The target was bacterial inosine-5'-monophosphate dehydrogenase.

Target sequence: MHVSEIMTRDVHLVTPNDSIRDVARQMAENDIGFLPVEDHDRLVGMVTDRDIVVRGVADGLDPQAKVRDVMTTDVKYCFEDEEVDDVARNMGDIQVRRLPVVNRDKRLVGIVSLADAAREQPAAAGTGLKGVTMPGGEHNQSERH

Starting antibody Fv: VH: QVQLQESGPGLVKPSETLSLTCTVSGFPVNFYFWHWVRQAPGKGLEWLGVINSKRRTYYNTPFTSRLTISVDTSKNQFSLKLSSVTAADTAVYYCARLDEDDPTHWGQGTLVTVSS VL: EIVLTQSPDFQSVTPKEKVTITCRASQSVGSNLHWYQQKPDQSPKLLIKHASKLVSGIPSRFSGSGSGTDFTLTINSLEAEDAATYYCQQTLLTPPTFGQGTKLEIK

Backbone model:
């Protein structure tokens, strides 16, 4: 079973040039805590409400400051054609509950969660959930073993 | 394994169009991002532009009026056309797959001289 | 666009010495900074990816460090074959950009 079969496709996007004020408003309006950042059709980062608080507000940045000034650029992702149980195990290994899904052009096509994987692959998702609370793990989600 | 090879005329007359082709083997050209980079003699590397699988192109600002990058999926190739060339366009031209996650692949480069 | 400034532009070096080359980005690129070696009449050769990850097949005397805006390429014990021009490159944002280059020559 491929990730594309279970992923959420209705994903809000932002760009590196968007203001952190506008992004924070989008997060509040849509009740979401993180957004993928896309530049010229390529996933380049993630921005969270924590990023805006800790790297933006805490550092005294103007609300017009750009997403690129606060975003996380070490983006972990998976491909839409990867197997669900492989991705669920890797999410446990890197301790994440949600993962951007890209196509082979590195364009964002969805988001997958451990909750989605649990409905399809309970054994792999159980390993993933246990791993999420532990420090460390693999960081490269594009490799398969 | 992915390999890239540039081909085209080594000499182009001023005001004419420079035309180069990159042949890709070991990977389908209809996926990913395919770049052109050049290097004038004794100078640094200059990025020209990129094309993706949806045939969207992004060009470096000085070249937006003269540069065209295209893809031929039947031959697994992508191409460069630079119009209205001058002696300043004399350079080694590289095709490349520039990649943050996978090994970066460059062609061997081809010298194009603009001279009458 | 993101400007990369290398230092020095040129260095004449003695074999077996430690050499450092710096690259400063005009804005943060995270770890999306790569180092290339280019010898005359050759294409650029990737040495270090993602600031510090040594590419398979590259001698261990090469190393990279840094994140954000300040990056360093180090050659711990220079060999004669390391005479080349070195470039940094960022791939975080389009357009990907290169430093102006650092030329190393053997004394």
């Amino acid at each position: 079973m491929h990730v594309s079969e279970i992923m959420t496709r209705d994903v809000h996007l932002v760009t590196p040039n968007d203001s952190i004020r506008d992004v924070a408003r989008q997060m509040a309006e849509n009740d979401i805590g993180f957004l993928p950042v896309e530049d010229h059709d390529r996933l380049v980062g993630m921005v969270t409400d924590r990023d805006i608080v800790v790297r933006g507000v805490a550092d005294g940045l103007d609300p017009q400051a750009k997403v690129r000034d606060v975003m996380t650029t070490d983006v972990k992702y998976c491909f839409e054609d990867e197997e669900v149980d492989d991705v669920a195990r890797n999410m446990g290994d890197i301790q994440v509950r949600r993962l951007p899904v890209v196509n082979r052009d590195k364009r964002l096509v969805g988001i997958v969660s451990l909750a989605d994987a649990a409905r399809e692959q309970p054994a792999a998702a159980g390993t993933g959930l246990k791993g999420v609370t532990m420090p460390g793990g693999e960081h490269n989600q594009s490799e398969r073993h | 394994q992915v390999q890239l090879q540039e081909s085209g005329p080594g000499l182009v007359k001023p005001s004419e169009t420079l035309s180069l082709t990159c042949t890709v083997s070991g990977f389908p050209v209809n996926f990913y991002f395919w770049h052109w980079v050049r290097q004038a003699p004794g100078k640094g590397l200059e990025w020209l532009g990129v094309i993706n699988s949806k045939r969207r192109t992004y060009y470096n600002t000085p070249f937006t009026s003269r540069l065209t990058i295209s893809v031929d999926t039947s031959k697994n190739q992508f191409s460069l056309k630079l119009s209205s060339v001058t002696a300043a366009d004399t350079a080694v031209y590289y095709c490349a797959r520039l990649d943050e996650d996978d090994p970066t692949h460059w062609g061997q480069g081809t010298l194009v001289t603009v001279s009458s | 666009e993101i400007v990369l400034t290398q230092s020095p532009d040129f260095q004449s070096v003695t074999p077996k010495e430690k050499v450092t080359i710096t690259c400063r980005a005009s804005q943060s690129v995270g770890s999306n900074l790569h180092w290339y070696q280019q010898k005359p009449d050759q294409s650029p050769k990737l040495l270090i990816k993602h600031a510090s990850k040594l590419v398979s097949g590259i001698p261990s005397r090469f190393s990279g460090s840094g994140s954000g805006t300040d990056f360093t390429l180090t050659i711990n014990s220079l060999e004669a074959e390391d005479a080349a021009t070195y470039y940094c490159q960022q791939t975080l944002l389009t357009p990907p950009t290169f430093g102006q280059g650092t030329k190393l020559e053997i004394k």

All structures and binding effects described here were computed, and would need experiments to confirm them.

Predicted binding after H:Y58R/H:D101I was far worse than that of the starting design, which remained the reference. (H: and L: mark the binder's heavy and light chains, target residues have no prefix, and each chain is numbered sequentially.) H:Tyr58 had rested against His40 and hydrogen-bonded to Asp41, while H:Asp101 had formed a salt bridge with Lys106. The mutant could not be placed reliably on the target, so its contacts were unknown, and neither replacement could be blamed alone.

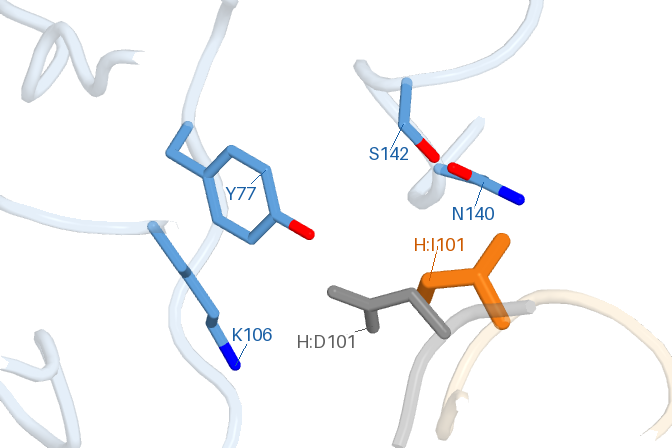
H:D101I laid onto the reference pose near Tyr77 and Lys106, with the old side chain in gray, the new one in orange and target residues in blue. In every panel, a dashed line is a polar contact in that particular model; the text follows the consensus of the predictions, so the two can differ.

Once H:S53A/L:T94S was made, the binder was expected to grip far more loosely than the reference. H:Ser53 had hydrogen-bonded to Asp105, which an alanine side chain cannot do. L:Thr94 had bonded to Asp39 through its backbone and leaned on His40, a contact that serine, one methyl group smaller, might make less well. With no dependable model of the complex, either explanation remained possible.

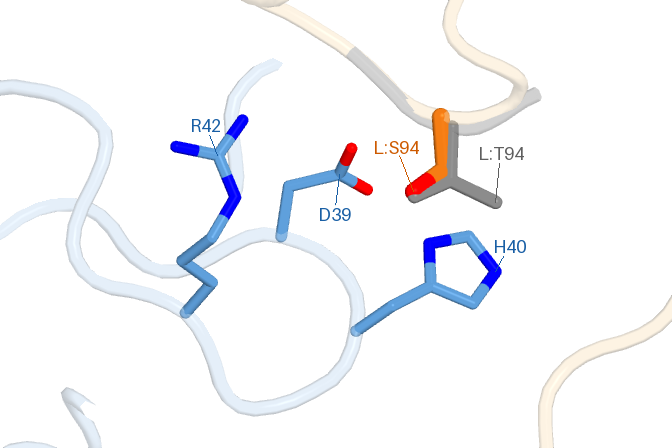
L:T94S beside Asp39, His40 and Arg42.

For H:N30H, the computed effect on binding was neutral. Asparagine and histidine alike only grazed Asp105 from this position in CDR-H1, and the replacement was not kept.

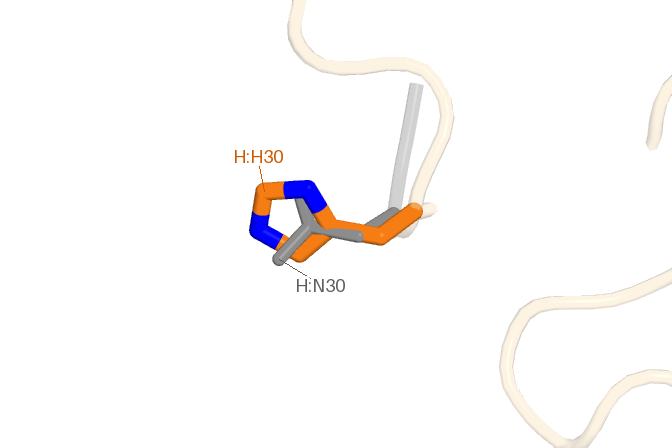
H:N30H, with no target residue close enough to be drawn.

Introduced alone, L:T94N severely compromised the predicted affinity. No reliable pose emerged to show what became of the contacts with Asp39 and His40. Asparagine has the same backbone groups as threonine, so the result suggested that side-chain shape mattered, perhaps because the compact, branched threonine both fitted against His40 and held CDR-L3 in place for its backbone bond.

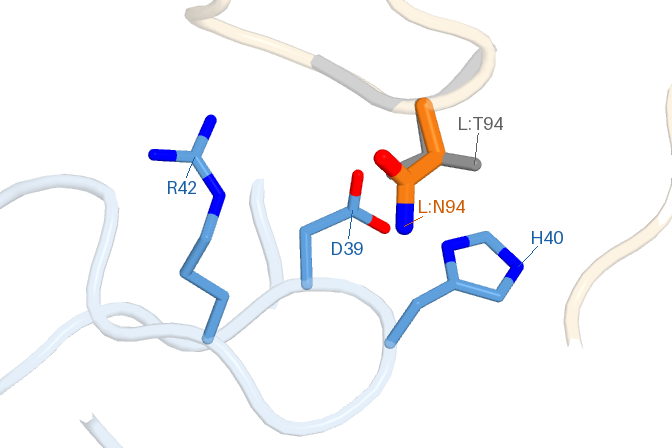
L:T94N with Asp39, His40 and Arg42.

The L:Q27Y/L:N32H change in CDR-L1 helped modelled binding, and this mutant became the reference. L:Gln27 had hydrogen-bonded to the helical residue Arg68, whereas L:Tyr27 lay against it, as aromatic rings often do with arginine. L:Asn32 had hardly reached Thr73, but L:His32 packed against it and hydrogen-bonded to its backbone. Elsewhere, H:Tyr58 gained packing with Asp41. Both replacements offered plausible benefits, and the pair did not separate them.

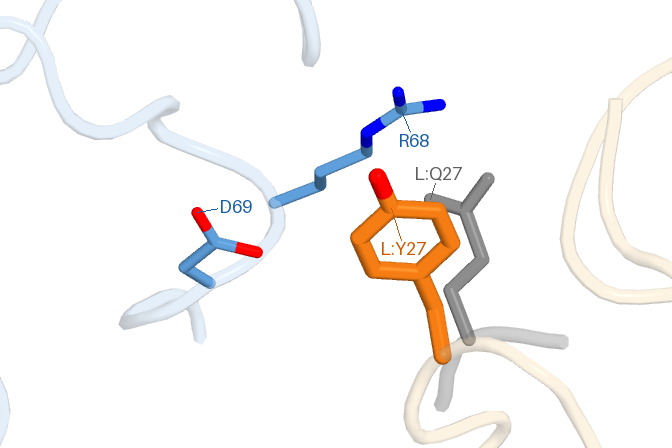
L:Q27Y next to Arg68 and Asp69.

Binding after H:D101R was predicted to be on par with that of the reference, so the aspartate stayed. From CDR-H3, H:Asp101 had made a hydrogen bond to Tyr77 as well as its salt bridge with Lys106. Arginine bonded to Tyr77 and Ser142, while the packing of H:Phe33 with Asp105 and of H:Tyr58 with Asp41 was lost. Tolerance of a reversed charge suggested that the salt bridge contributed little overall.

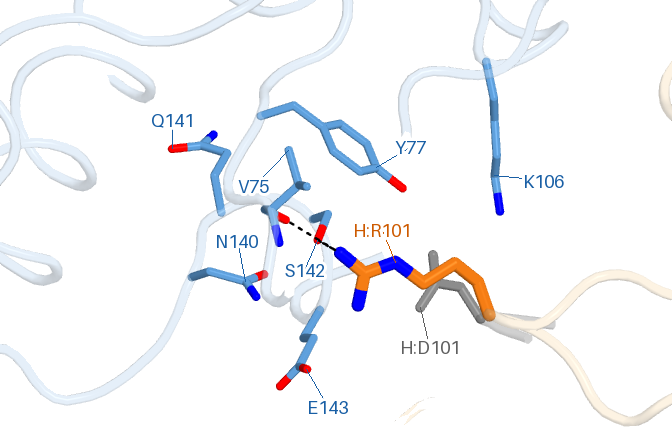
H:D101R among target residues including Tyr77, Lys106, Ser142 and Glu143.

With H:E100Y in place, the binder was expected to hold the target more tightly, and the replacement was carried forward. H:Glu100 had formed salt bridges with Arg42 and Lys106 in the starting model, but in the reference it merely brushed Lys106. Tyrosine made only glancing contact with Arg42, Leu43 and Val44, too little to explain the gain. The benefit may have been indirect: H:Phe31 and H:Tyr32 settled against Asp105 as H:Phe33 left it, and H:Asp101 packed with Tyr77.

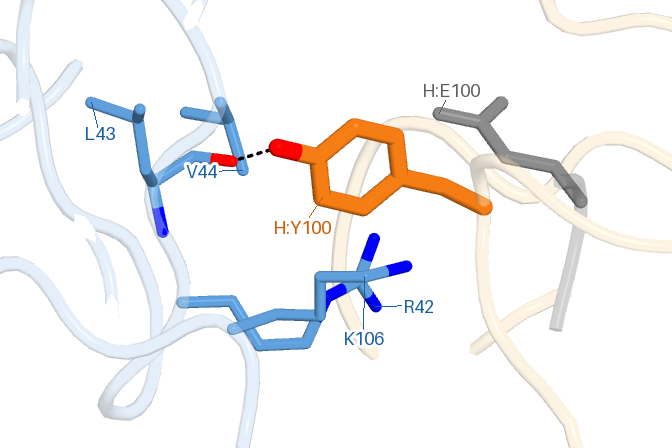
H:E100Y near Arg42, Leu43, Val44 and Lys106.

The predicted effect of H:F33D in CDR-H1 was favorable, making this mutant the reference. Phenylalanine had lain against Arg42, whereas aspartate formed a salt bridge with Arg107. H:Ser53 also gained a hydrogen bond to Arg107 and packing with Asp105, although H:Tyr32 and H:Asp101 lost their recent packing. H:Asp101 was also no longer close to the like-charged Glu143. In the starting design Arg107 had faced the positive H:Lys54 and H:Arg56, so an acidic partner probably suited this patch better than an aromatic ring.

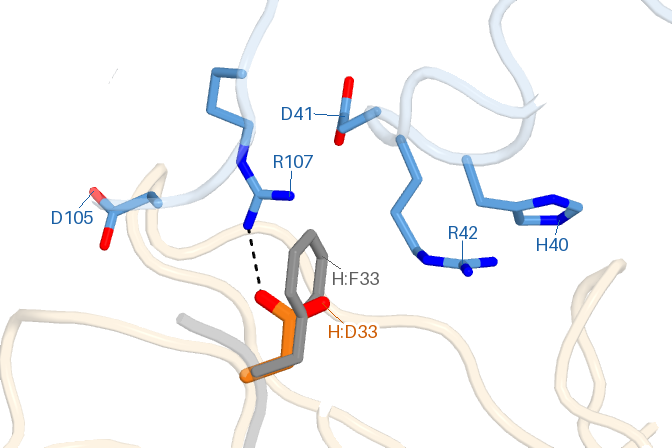
H:F33D with target residues including Arg42, Asp105 and Arg107.

Introducing L:S31T conserved the computed affinity and left the reference unchanged. Neither serine nor threonine made lasting contact with the target from this CDR-L1 position, so the added methyl group apparently had nothing to engage.

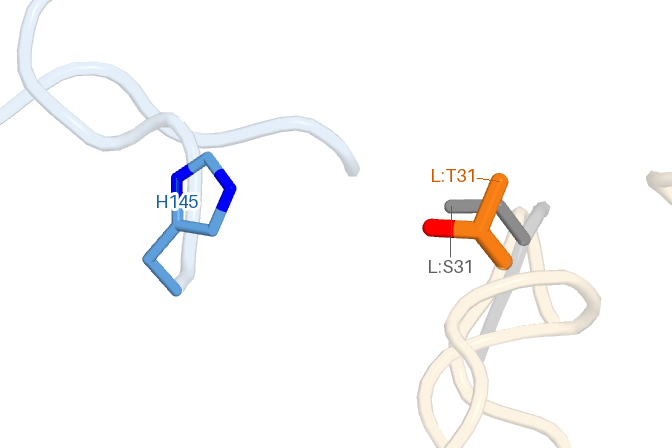
L:S31T with His145.

The H:Y58N change in CDR-H2 badly hurt predicted binding. Tyrosine had packed against both His40 and Asp41 while hydrogen-bonding to the latter, and the mutant gave no trustworthy pose. Asparagine can form hydrogen bonds too, but presumably lacked the reach and broad ring surface needed here. This single replacement also suggested that losing the tyrosine could have sufficed to undermine H:Y58R/H:D101I.

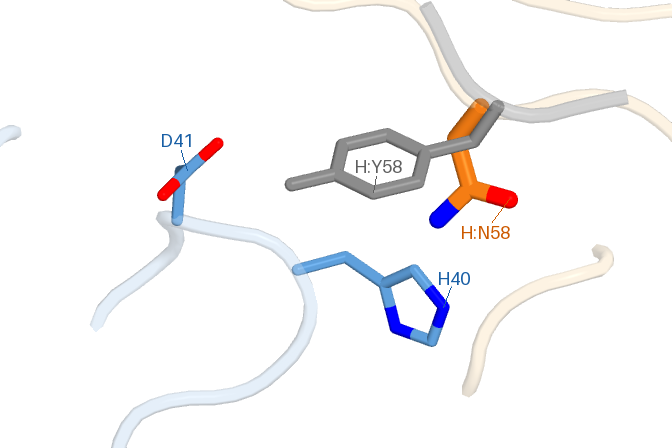
H:Y58N laid onto the reference pose beside His40 and Asp41.

Modelled binding after L:K53T was level with that of the reference, and the lysine was retained. In CDR-L2, L:Lys53 had only skimmed Glu143, and threonine made no persistent contact. A hydrogen bond appeared between L:His32 and Asp74 without evident benefit.

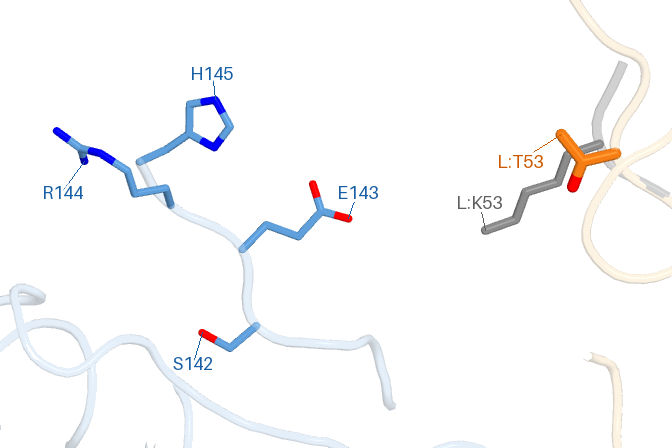
L:K53T near Ser142, Glu143, Arg144 and His145.

Once H:D101Q was made, the binder was expected to grip about as tightly as the reference, which again stood. Glutamine gave up the Tyr77 hydrogen bond and the Lys106 salt bridge for faint contacts with Arg42, Leu43, Thr73, Tyr77 and Glu143. Packing of H:Ser53 with Asp105 and of H:Lys54 with Arg107 also disappeared. Like the arginine mutant, this one implied that the aspartate was replaceable, however convincing its bonds looked.

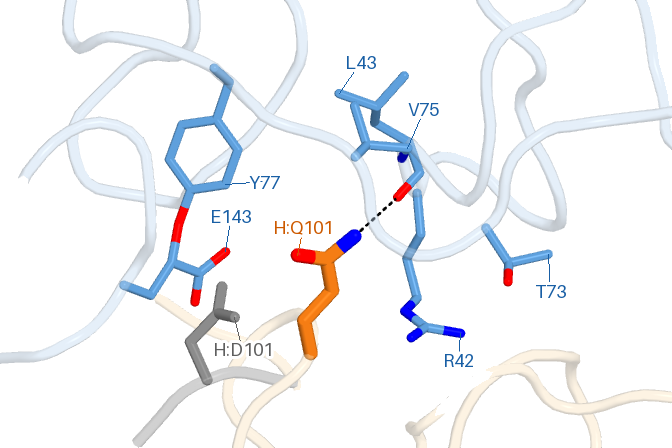
H:D101Q, with the old binder laid onto the new pose, near residues including Arg42, Thr73, Tyr77 and Glu143.

For H:Y58D/L:K53L, the computed effect was strongly unfavorable. H:Asp58 still lay against His40 but lost both the packing and the hydrogen bond with Asp41, whose negative charge may have repelled it. L:Leu53 exchanged a marginal contact with Glu143 for one with Glu138. Arg107 lost its bond to H:Ser53 and its packing with H:Lys54, while H:Tyr32 gained packing with Asp105 and H:Arg56 with His40. The earlier single replacements pointed to the missing tyrosine as the likelier cause.

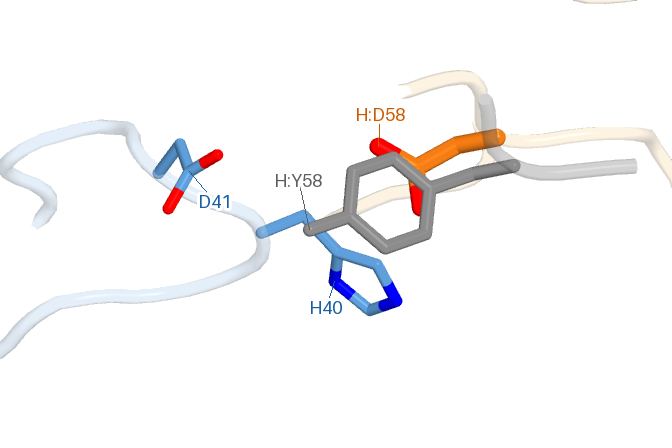
H:Y58D beside His40 and Asp41.

Introduced together, H:Y58L/L:L93S greatly compromised the predicted affinity. The mutant had no reliable pose, but leucine lacked the ring and hydroxyl that H:Tyr58 had offered His40 and Asp41. Serine was also probably too small and polar to fill the place of L:Leu93 against Pro16, Asp39 and Val44. Because L:Leu93 was never replaced alone, its share of the loss remained uncertain.

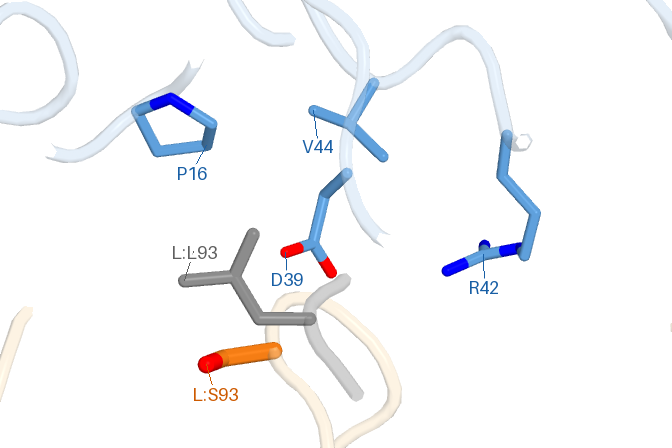
L:L93S laid onto the reference pose among Pro16, Asp39, Arg42 and Val44.

The L:Y27N change was neutral for predicted binding and was not adopted. In the reference, L:Tyr27 packed against Arg68 and hydrogen-bonded to the backbones of Arg68 and Asp69 and to the Asp69 side chain. Asparagine scarcely reached either residue. That these contacts could go at no clear cost hinted that L:N32H had supplied the earlier CDR-L1 gain, though it was never tested alone.

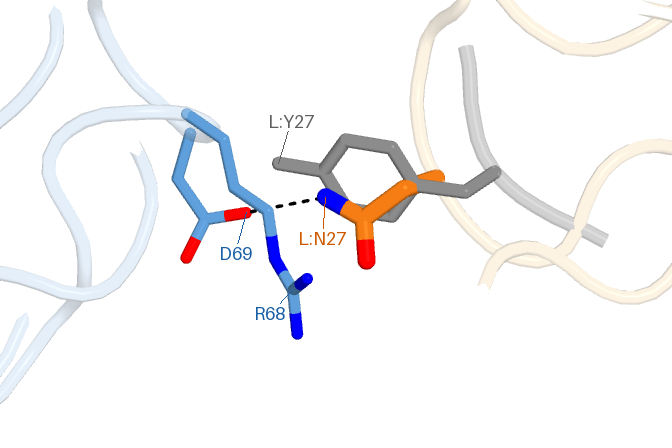
L:Y27N next to Arg68 and Asp69.

The best design overall carried H:F33D/H:E100Y/L:Q27Y/L:N32H. It was predicted to bind far better than the starting design, and its interface was modelled with moderate confidence.

Final antibody Fv: VH: QVQLQESGPGLVKPSETLSLTCTVSGFPVNFYDWHWVRQAPGKGLEWLGVINSKRRTYYNTPFTSRLTISVDTSKNQFSLKLSSVTAADTAVYYCARLDYDDPTHWGQGTLVTVSS VL: EIVLTQSPDFQSVTPKEKVTITCRASYSVGSHLHWYQQKPDQSPKLLIKHASKLVSGIPSRFSGSGSGTDFTLTINSLEAEDAATYYCQQTLLTPPTFGQGTKLEIK

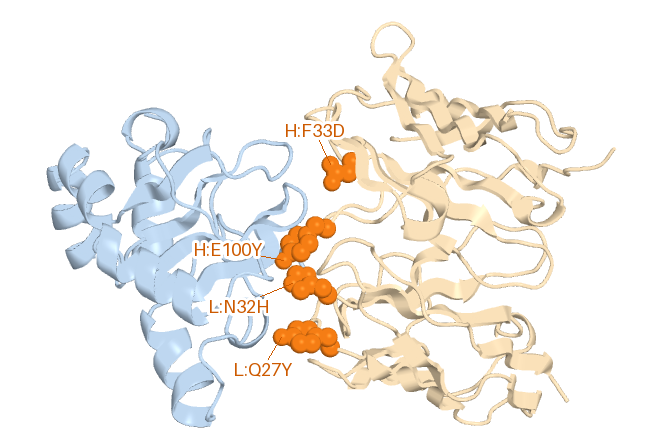
The whole final complex, with the target in pale blue, the binder in pale orange and side chains that differ from the start as orange spheres.

Above all, the predictions favored a close fit around the target stretch from Asp39 to Arg42. That meant a long aromatic hydrogen-bond donor, H:Tyr58, against His40 and Asp41, and the small, branched L:Thr94 by Asp39 and His40. Around them, H:Asn52 and H:Arg56 gave Asp41 polar partners, the backbones of L:Thr91 and L:Leu92 held Arg42, and the hydrophobic L:Leu93 covered Pro16 and Val44, although none of these was tested individually.

The predictions also favored an acid at H:33 facing Arg107, supported in the model by H:Ser53, along with tyrosine over glutamate at H:100 and probably histidine at L:32 to reach Thr73. Positions H:30, H:101, L:27, L:31 and L:53 tolerated the single replacements tried but gained nothing from them. The changes to avoid were those at H:Tyr58 and L:Thr94, since every mutant that altered either was predicted to bind far worse.